A phenylalanine on one of the target's helices, next to a leucine, a lysine and a histidine, is the landmark of this site, which also spans nearby strands and loops. The target is a TFIIS-type domain-containing protein from a viral metagenome, possibly just one domain of it.

Target sequence: MSNETNTTNTEVSQLMSEDGTQTLEVEIMLSVKQQLEIMPVNKQTPDYFSILKGVHKYLHKHCNHAIVSDLIDINPDKSMTISYCTICGNTL

Starting design, a three-helix minibinder of 79 residues: SAYERYIRELTRAIRDNIEYLERALEELRRRDPGAVADVERRFEDVRDAFLHNAGSSARYLAIYLNMLIELSFALEDLQ

The predicted pose of the binder on its target:
């Protein structure tokens, strides 16, 4: 995927609400979640972990979820079904 | 590019969480093997999906990372 393609923008937009169906607070928390989850694990103190867990709980409760189910290959002979929100990424 | 940097950051975060979960599961399994079995099975499935699907889109990488983080929460709750 190129850095400037519409595909890139569409994929990111599917993880973030753009049509106003989410509150401003949910949109801010989505941005916070995305930034927190890429922090190196060796810097994830108990305080950091508590904050991340709180953000995940907030989004689980308040995001207007758009749930899809996908079949993901684990290896050539095994697959798993995942159900997740296309907006916040949380699994259900 | 910014997209390529994001992919690298997601991939690194996934690897870091896999390493963390492998160590945490091994330690807790020694204490209470029955209690961790469900979390361990779910972790193995996510880890194997990540490793099998090299070149995943940012969407799927973000989902794998989210699942690993949720497993970390579940494991913490067992302690």
């Amino acid at each position: 995927m190129s850095n400037e393609t519409n595909t890139t923008n569409t994929e990111v937009s599917q993880l973030m609400s753009e049509d106003g169906t989410q509150t401003l607070e949910v949109e801010i928390m989505l941005s916070v979640k995305q930034q927190l989850e890429i922090m190196p694990v060796n810097k994830q103190t108990p305080d950091y972990f508590s904050i991340l867990k709180g953000v995940h709980k907030y989004l689980h409760k308040h995001c207007n979820h758009a749930i899809v189910s996908d079949l993901i290959d684990i290896n050539p002979d095994k697959s798993m079904t995942i159900s997740y929100c296309t907006i916040c990424g949380n699994t259900l | 590019s910014a997209y390529e940097r994001y992919i690298r950051e997601l991939t690194r975060a996934i690897r870091d969480n896999i390493e963390y979960l492998e160590r945490a599961l091994e330690e807790l399994r020694r204490r209470d093997p029955g209690a961790v079995a469900d979390v361990e099975r779910r972790f193995e499935d996510v880890r194997d999906a990540f490793l099998h699907n090299a070149g995943s889109s940012a969407r799927y990488l973000a989902i794998y990372l989210n699942m690993l983080i949720e497993l970390s929460f579940a494991l913490e709750d067992l302690q």

All structures and binding changes here are computed predictions, not observations. Each round mutates the incumbent, the best design so far. Mutated positions belong to the binder, and the residues they touch belong to the target.

## Round 1

What happens to binding with D to E at position 16 and Y to F at position 20? Both original residues, on helix 1, touch target V41.

Result: Predicted binding is roughly unchanged, so the incumbent stays. Both replacements still touch V41, and E16 adds a hydrogen bond to its backbone. The Y20 hydroxyl seems dispensable here.

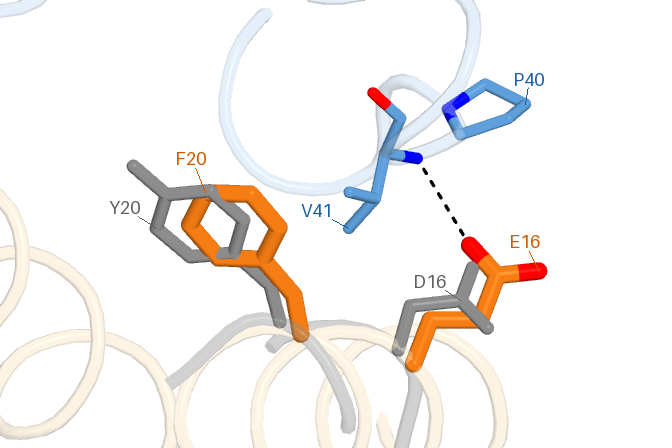
D to E at 16 and Y to F at 20 near target P40 and V41, with old side chains gray, new ones orange and target residues blue. Each close-up shows one of several predicted models, with close polar atoms joined by dashes; the text counts only contacts that most of the models share.

## Round 2

Does the binder retain less affinity with A to L at position 2, V to I at 46 and S to M at 57? Only V46 reaches the target, grazing M80.

Result: Yes, it is predicted to retain less. I46 still only grazes M80, and the other two make no steady contact. The contacts do not explain the loss.

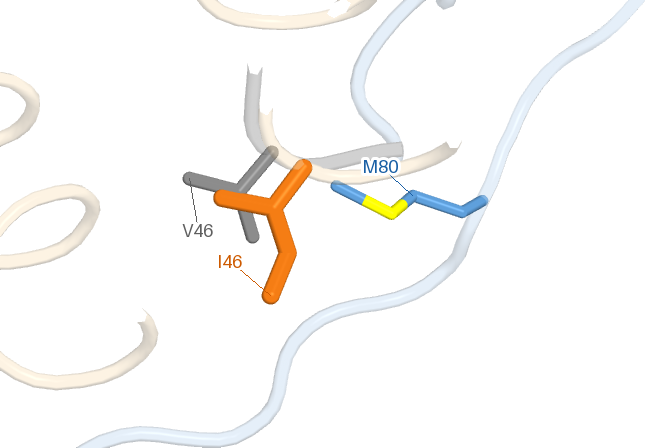
V to I at 46 with target M80.

## Round 3

Keep or cut E to L at position 9, D to K at 45 and L to D at 65? E9 touches target I38, D45 touches I74 and pairs with K78, and L65 lies against E37.

Result: Cut; predicted binding falls sharply. L9 keeps I38, and K45 trades the salt bridge for contact with M80. D65 puts a negative charge beside E37, and that repulsion is a likely contributor.

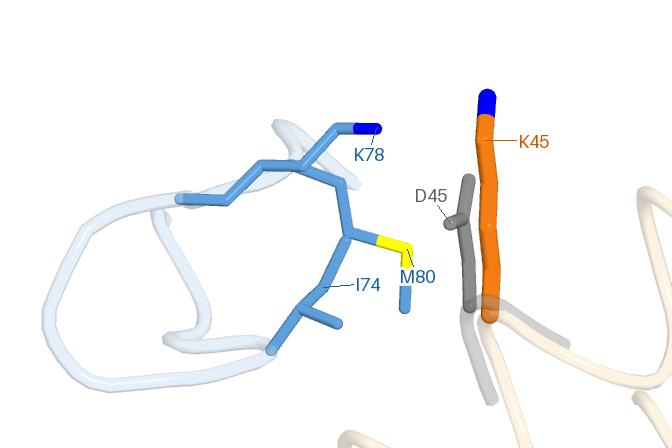
D to K at 45 with target I74, K78 and M80.

## Round 4

Is it worth changing N to D at position 53, N to Q at 66 and M to L at 67? N53 hydrogen-bonds to the backbone of target D73, N66 to K33 and the G89 backbone. M67 rests on I82 and T91.

Result: Probably not; a large drop is predicted. D53 loses its contact, Q66 swaps the G89 bond for one to H56, and L67 misses I82. Backbone bonds demand precise geometry, so even these conservative mutations may fit poorly.

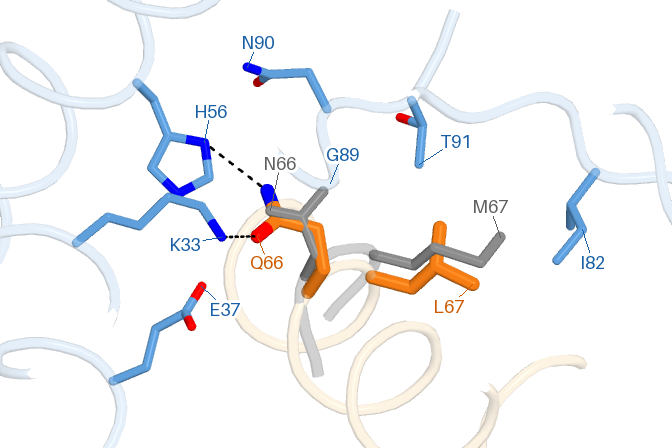
N to Q at 66 and M to L at 67 with target K33, H56, I82, G89 and T91.

## Round 5

Is the binder better, worse or the same with L to M at position 65, E to L at 76 and D to E at 77? L65 touches target E37, E76 touches F49, and both acids pair with K53.

Result: The same, by prediction. M65 keeps E37, L76 keeps F49, and E77 still pairs with K53. One acid may be enough for that lysine.

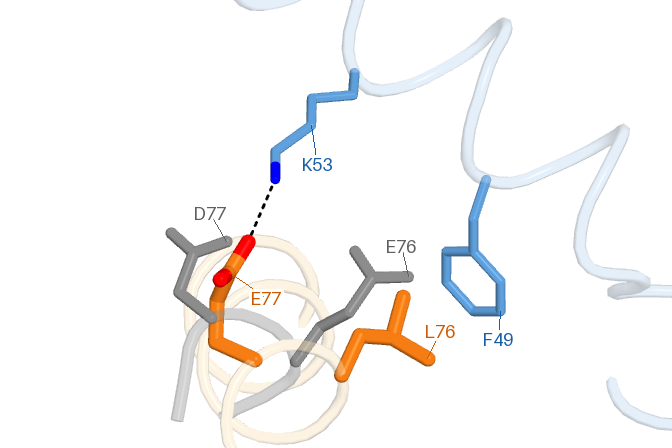
E to L at 76 and D to E at 77 with target F49 and K53.

## Round 6

What follows from S to R at position 1, A to M at 13 and Y to M at 64? S1 has no steady contact, A13 brushes target E37 and I38, and Y64 lies on I72.

Result: Predicted binding gets much weaker. M64 loses I72. M13 meets I38, but binder E9 and R12 lose their contacts with it. Crowding at 13 and lost aromatic packing at 64 are both plausible causes.

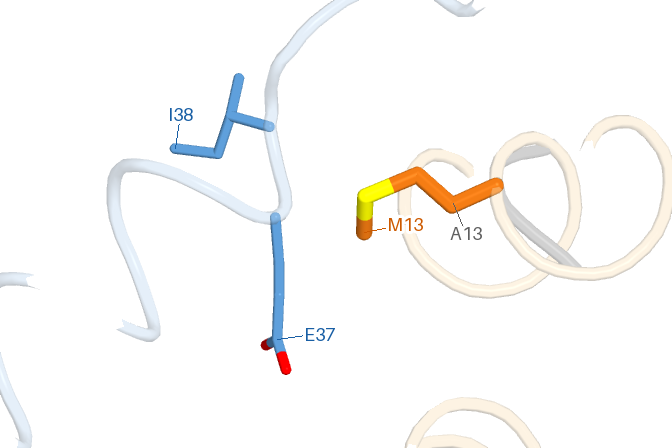
A to M at 13 with target E37 and I38.

## Round 7

Is affinity lower with R to F at position 59, N to H at 66 and F to Y at 73? R59 hydrogen-bonds to target Y84, and N66 to K33 and G89. F73 nestles among F49, L52, K53 and H56.

Result: Yes, modelled affinity is lower. F59 touches Y84 and T86 without a hydrogen bond, and H66 gains neighbours but loses the G89 bond. Y73 bonds to H56 and leaves F49 and L52, suggesting that a hydroxyl pulls the ring off this nonpolar patch.

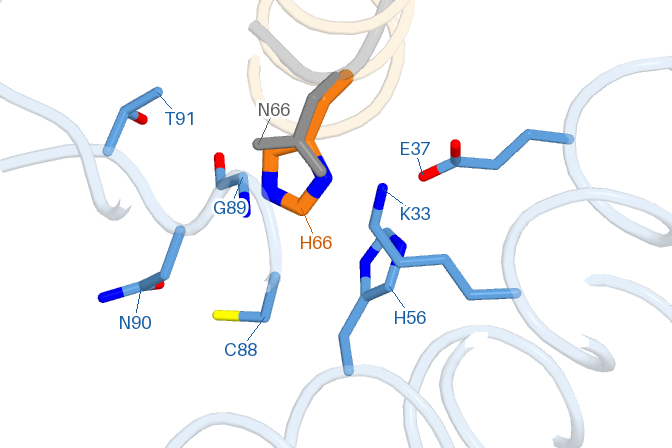
N to H at 66 with target K33, E37, H56, G89 and N90.

## Round 8

What is the call on L to M at position 65, E to A at 70 and E to Q at 76? L65 touches target E37, E70 hydrogen-bonds to T91's side chain and backbone, and E76 meets F49 and K53.

Result: Cut; computed binding worsens greatly. M65 keeps E37, Q76 keeps only F49, and A70 loses T91. Round 5 tolerated M65 and an uncharged position 76, making E70's removal the leading suspect.

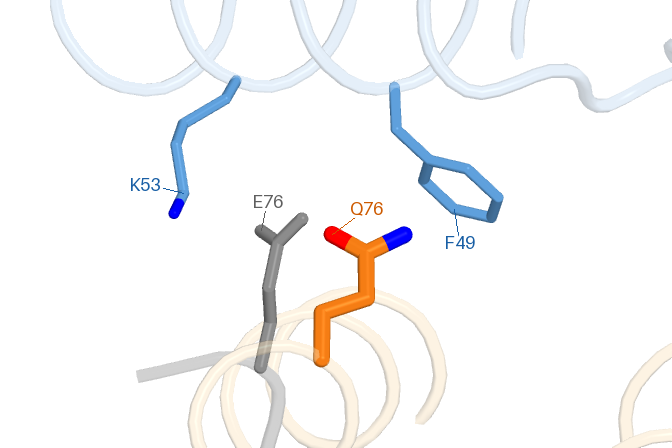
E to Q at 76 with target F49 and K53.

## Round 9

Are D to R at position 45 and H to Y at 52 worthwhile? On helix 2, D45 meets target I74 and K78, while H52 covers D73 through P76.

Result: Not for binding; no change is expected, and neither is adopted. Y52 covers the same stretch. R45 touches I74 and M80, perhaps offsetting the lost K78 salt bridge.

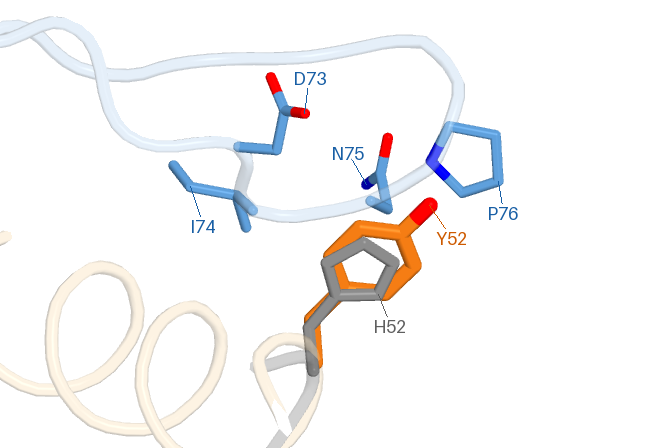
H to Y at 52 with target D73, I74, N75 and P76.

## Round 10

How does the binder compare with S to F at position 1, N to R at 53 and A to D at 62? Only N53 has a steady contact, its bond to the backbone of target D73.

Result: Worse, in the prediction. R53 forms a salt bridge with D73 and D62 one with K33. However, the backbone bond is gone and D62 sits near the like-charged E37, costs that may outweigh both new pairs.

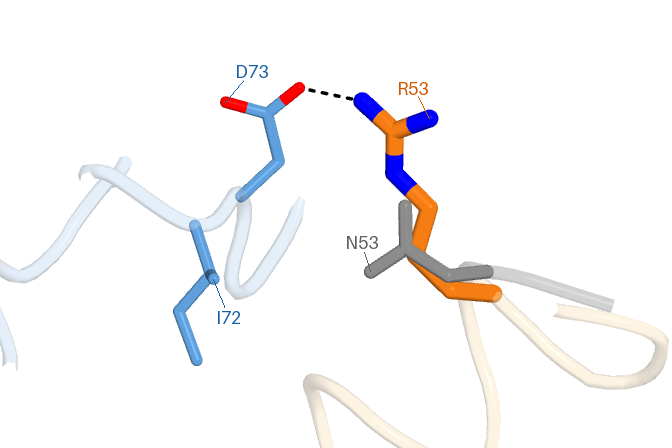
N to R at 53 with target I72 and D73.

## Round 11

What happens with L to I at position 65 and E to D at 76? L65 touches target E37, and E76 reaches both F49 and K53.

Result: Predicted binding weakens. I65 keeps E37, while the shorter D76 keeps K53 but loses F49. Alongside round 5, this hints that covering F49 matters more than charge at 76, though isoleucine's branching at 65 could also hurt.

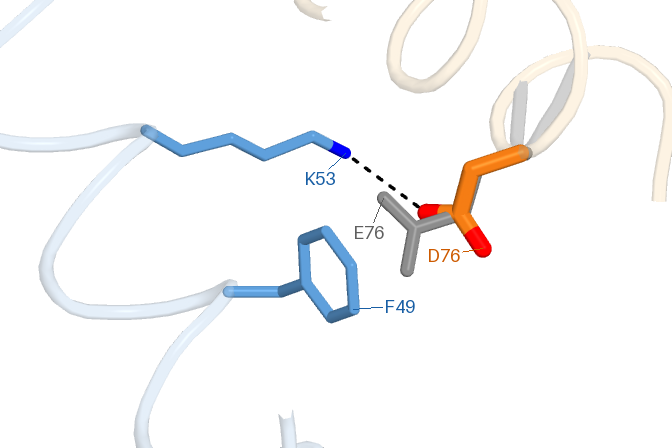
E to D at 76 with target F49 and K53.

## Round 12

Is less affinity retained with I to M at position 63, L to N at 65 and I to D at 69? I63 touches target Y84 and G89, L65 touches E37, and I69 touches E37, L52 and H56.

Result: Yes, far less is predicted, and the binder sits in a different pose. M63 and N65 have no steady contact, while D69 pairs with K53. Making two nonpolar residues polar probably undermines the seating of helix 3.

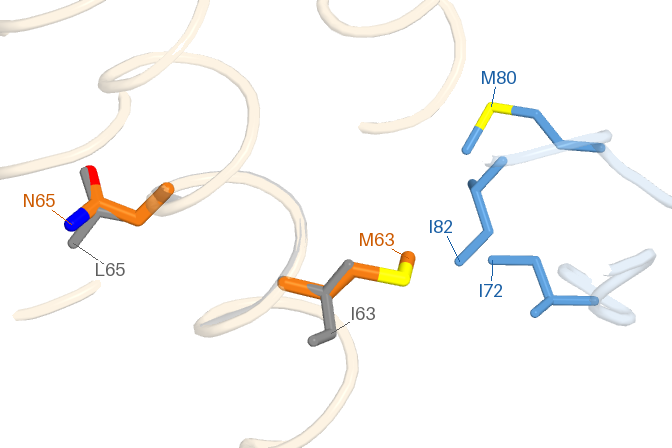
I to M at 63 and L to N at 65 with target I72, M80 and I82, the old binder overlaid on the new pose.

## Round 13

Keep or cut L to K at position 10 and D to Q at 48? L10 skims target E37 and I38, and D48 touches I74.

Result: Indifferent; predicted binding is flat, and the incumbent stands. K10 pairs with E37, and Q48 keeps I74 while bonding to N75. Such polar contacts may only repay the cost of displacing water.

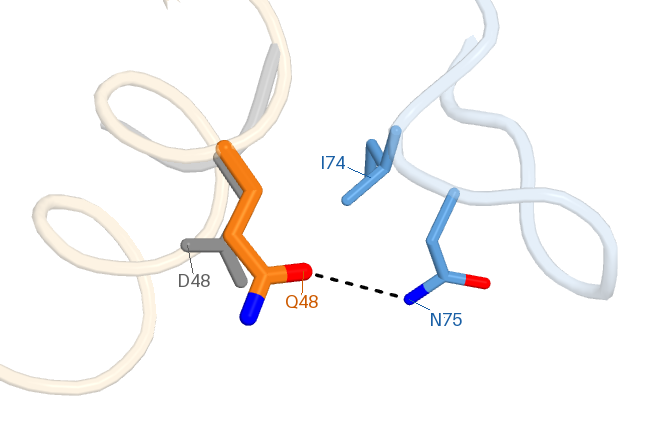
D to Q at 48 with target I74 and N75.

## Round 14

Is it worth trying A to K at position 58, I to H at 63 and Y to E at 64? A58 has no steady contact, I63 touches target Y84 and G89, and Y64 touches I72.

Result: Probably not; binding is predicted to fall steeply. K58 stays clear of the target. H63 touches I82, Y84 and T91 and bonds to the G89 backbone, but E64 loses I72. As in round 6, uncovering that isoleucine may be costly.

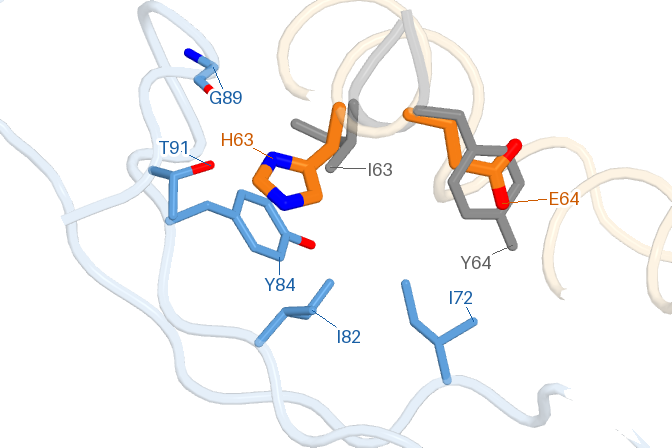
I to H at 63 and Y to E at 64 with target I72, I82, Y84, G89 and T91.

## Round 15

Better, worse or the same with Y to R at position 6, D to E at 16 and H to Y at 52? Y6 has no steady contact, D16 touches target V41, and H52 covers D73 through P76.

Result: Better, by prediction, and all three mutations enter the new incumbent. E16 bonds to the V41 backbone, Y52 covers the same stretch, and R6 has no steady contact. E16 and Y52 each appeared in a neutral round, so the gain may come from R6 or the combination; the contacts do not settle it.

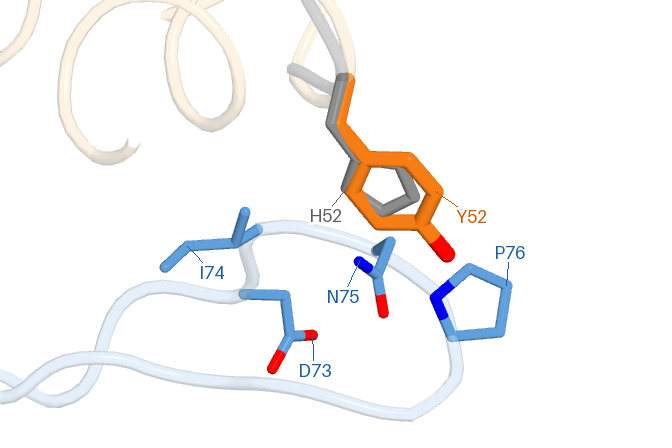
H to Y at 52 with target D73, I74, N75 and P76.

## Round 16

What do A to P at position 13 and F to V at 73 do to binding? A13 lightly touches target E37 and I38, and F73 contacts F49, L52, K53 and H56.

Result: Modelled binding gets far weaker. V73 only grazes L52 and K53, and is probably too small for the patch. P13 touches I38, but binder E9, R12 and E16 each lose a contact, consistent with proline distorting helix 1.

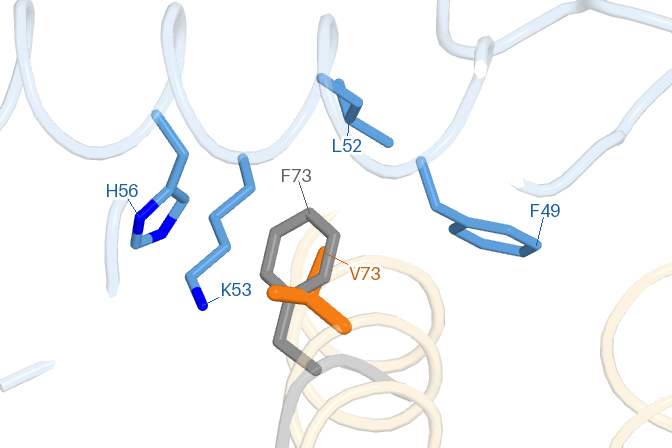
F to V at 73 with target F49, L52, K53 and H56.

## Round 17

Does affinity drop with R to Y at position 12 and D to R at 45? R12 bonds to the backbone of target I38, and D45 meets I74 and K78.

Result: No, predicted affinity rises, and both mutations are carried forward. Y12 rests on P40, and R45 on I74 and M80. Binder E16 leaves V41, but binder A13, N17 and Y20 gain contacts with I38, V41 and N42. Aromatic packing on proline may reseat helix 1, though neither mutation is tested alone.

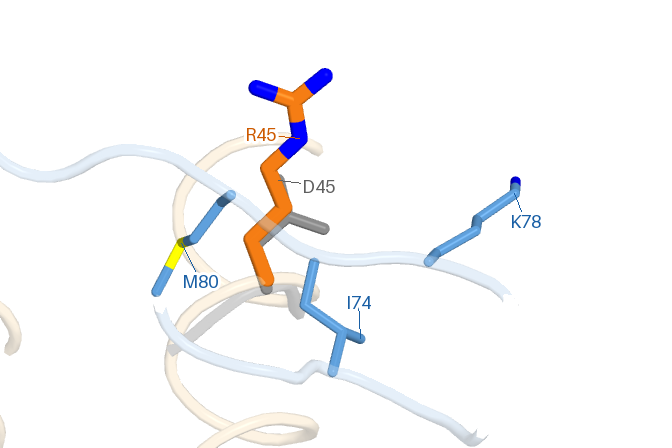
D to R at 45 with target I74, K78 and M80.

## The final design

The best design overall carries R6, Y12, E16, R45 and Y52 and is predicted to bind far better than the start. In its confidently modelled interface, binder R6 pairs with target E37, and binder E16 touches P40.

Final sequence: SAYERRIRELTYAIRENIEYLERALEELRRRDPGAVADVERRFERVRDAFLYNAGSSARYLAIYLNMLIELSFALEDLQ

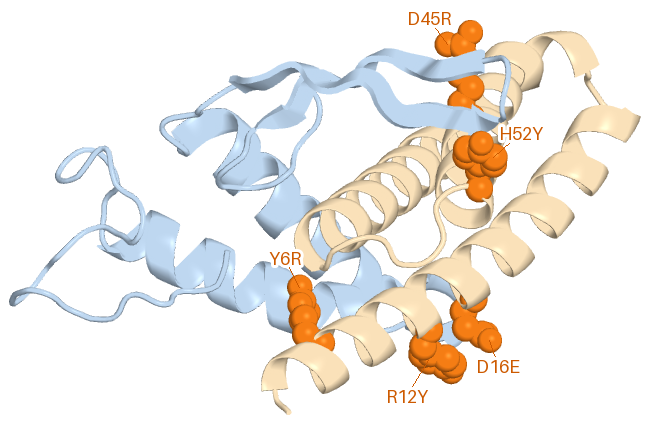
The final complex, with the target pale blue, the binder pale orange and mutated side chains as orange spheres.

## What the target wants

Since mutations came in groups, single-position preferences are inferences. The predictions favor leaving the core contacts of binder helix 3 intact. That means F73 against target F49 and L52, nonpolar residues at 63, 65, 67 and 69, and tyrosine at 64 near I72. They also favor side chains that hydrogen-bond to the target's backbone: N53 to D73, N66 to G89 and E70 to T91. Position 76 appears to need enough length to cover F49, with an acid nearby for K53.

The predicted gains come on helices 1 and 2, with tyrosines at 12 and 52 against target P40 and P76, arginines at 6 and 45, and glutamate at 16. The predictions disfavor acids at 62 or 65 beside target E37, bulk or proline at 13, and valine or tyrosine at 73. An extra salt bridge is not in itself a reason to expect tighter binding.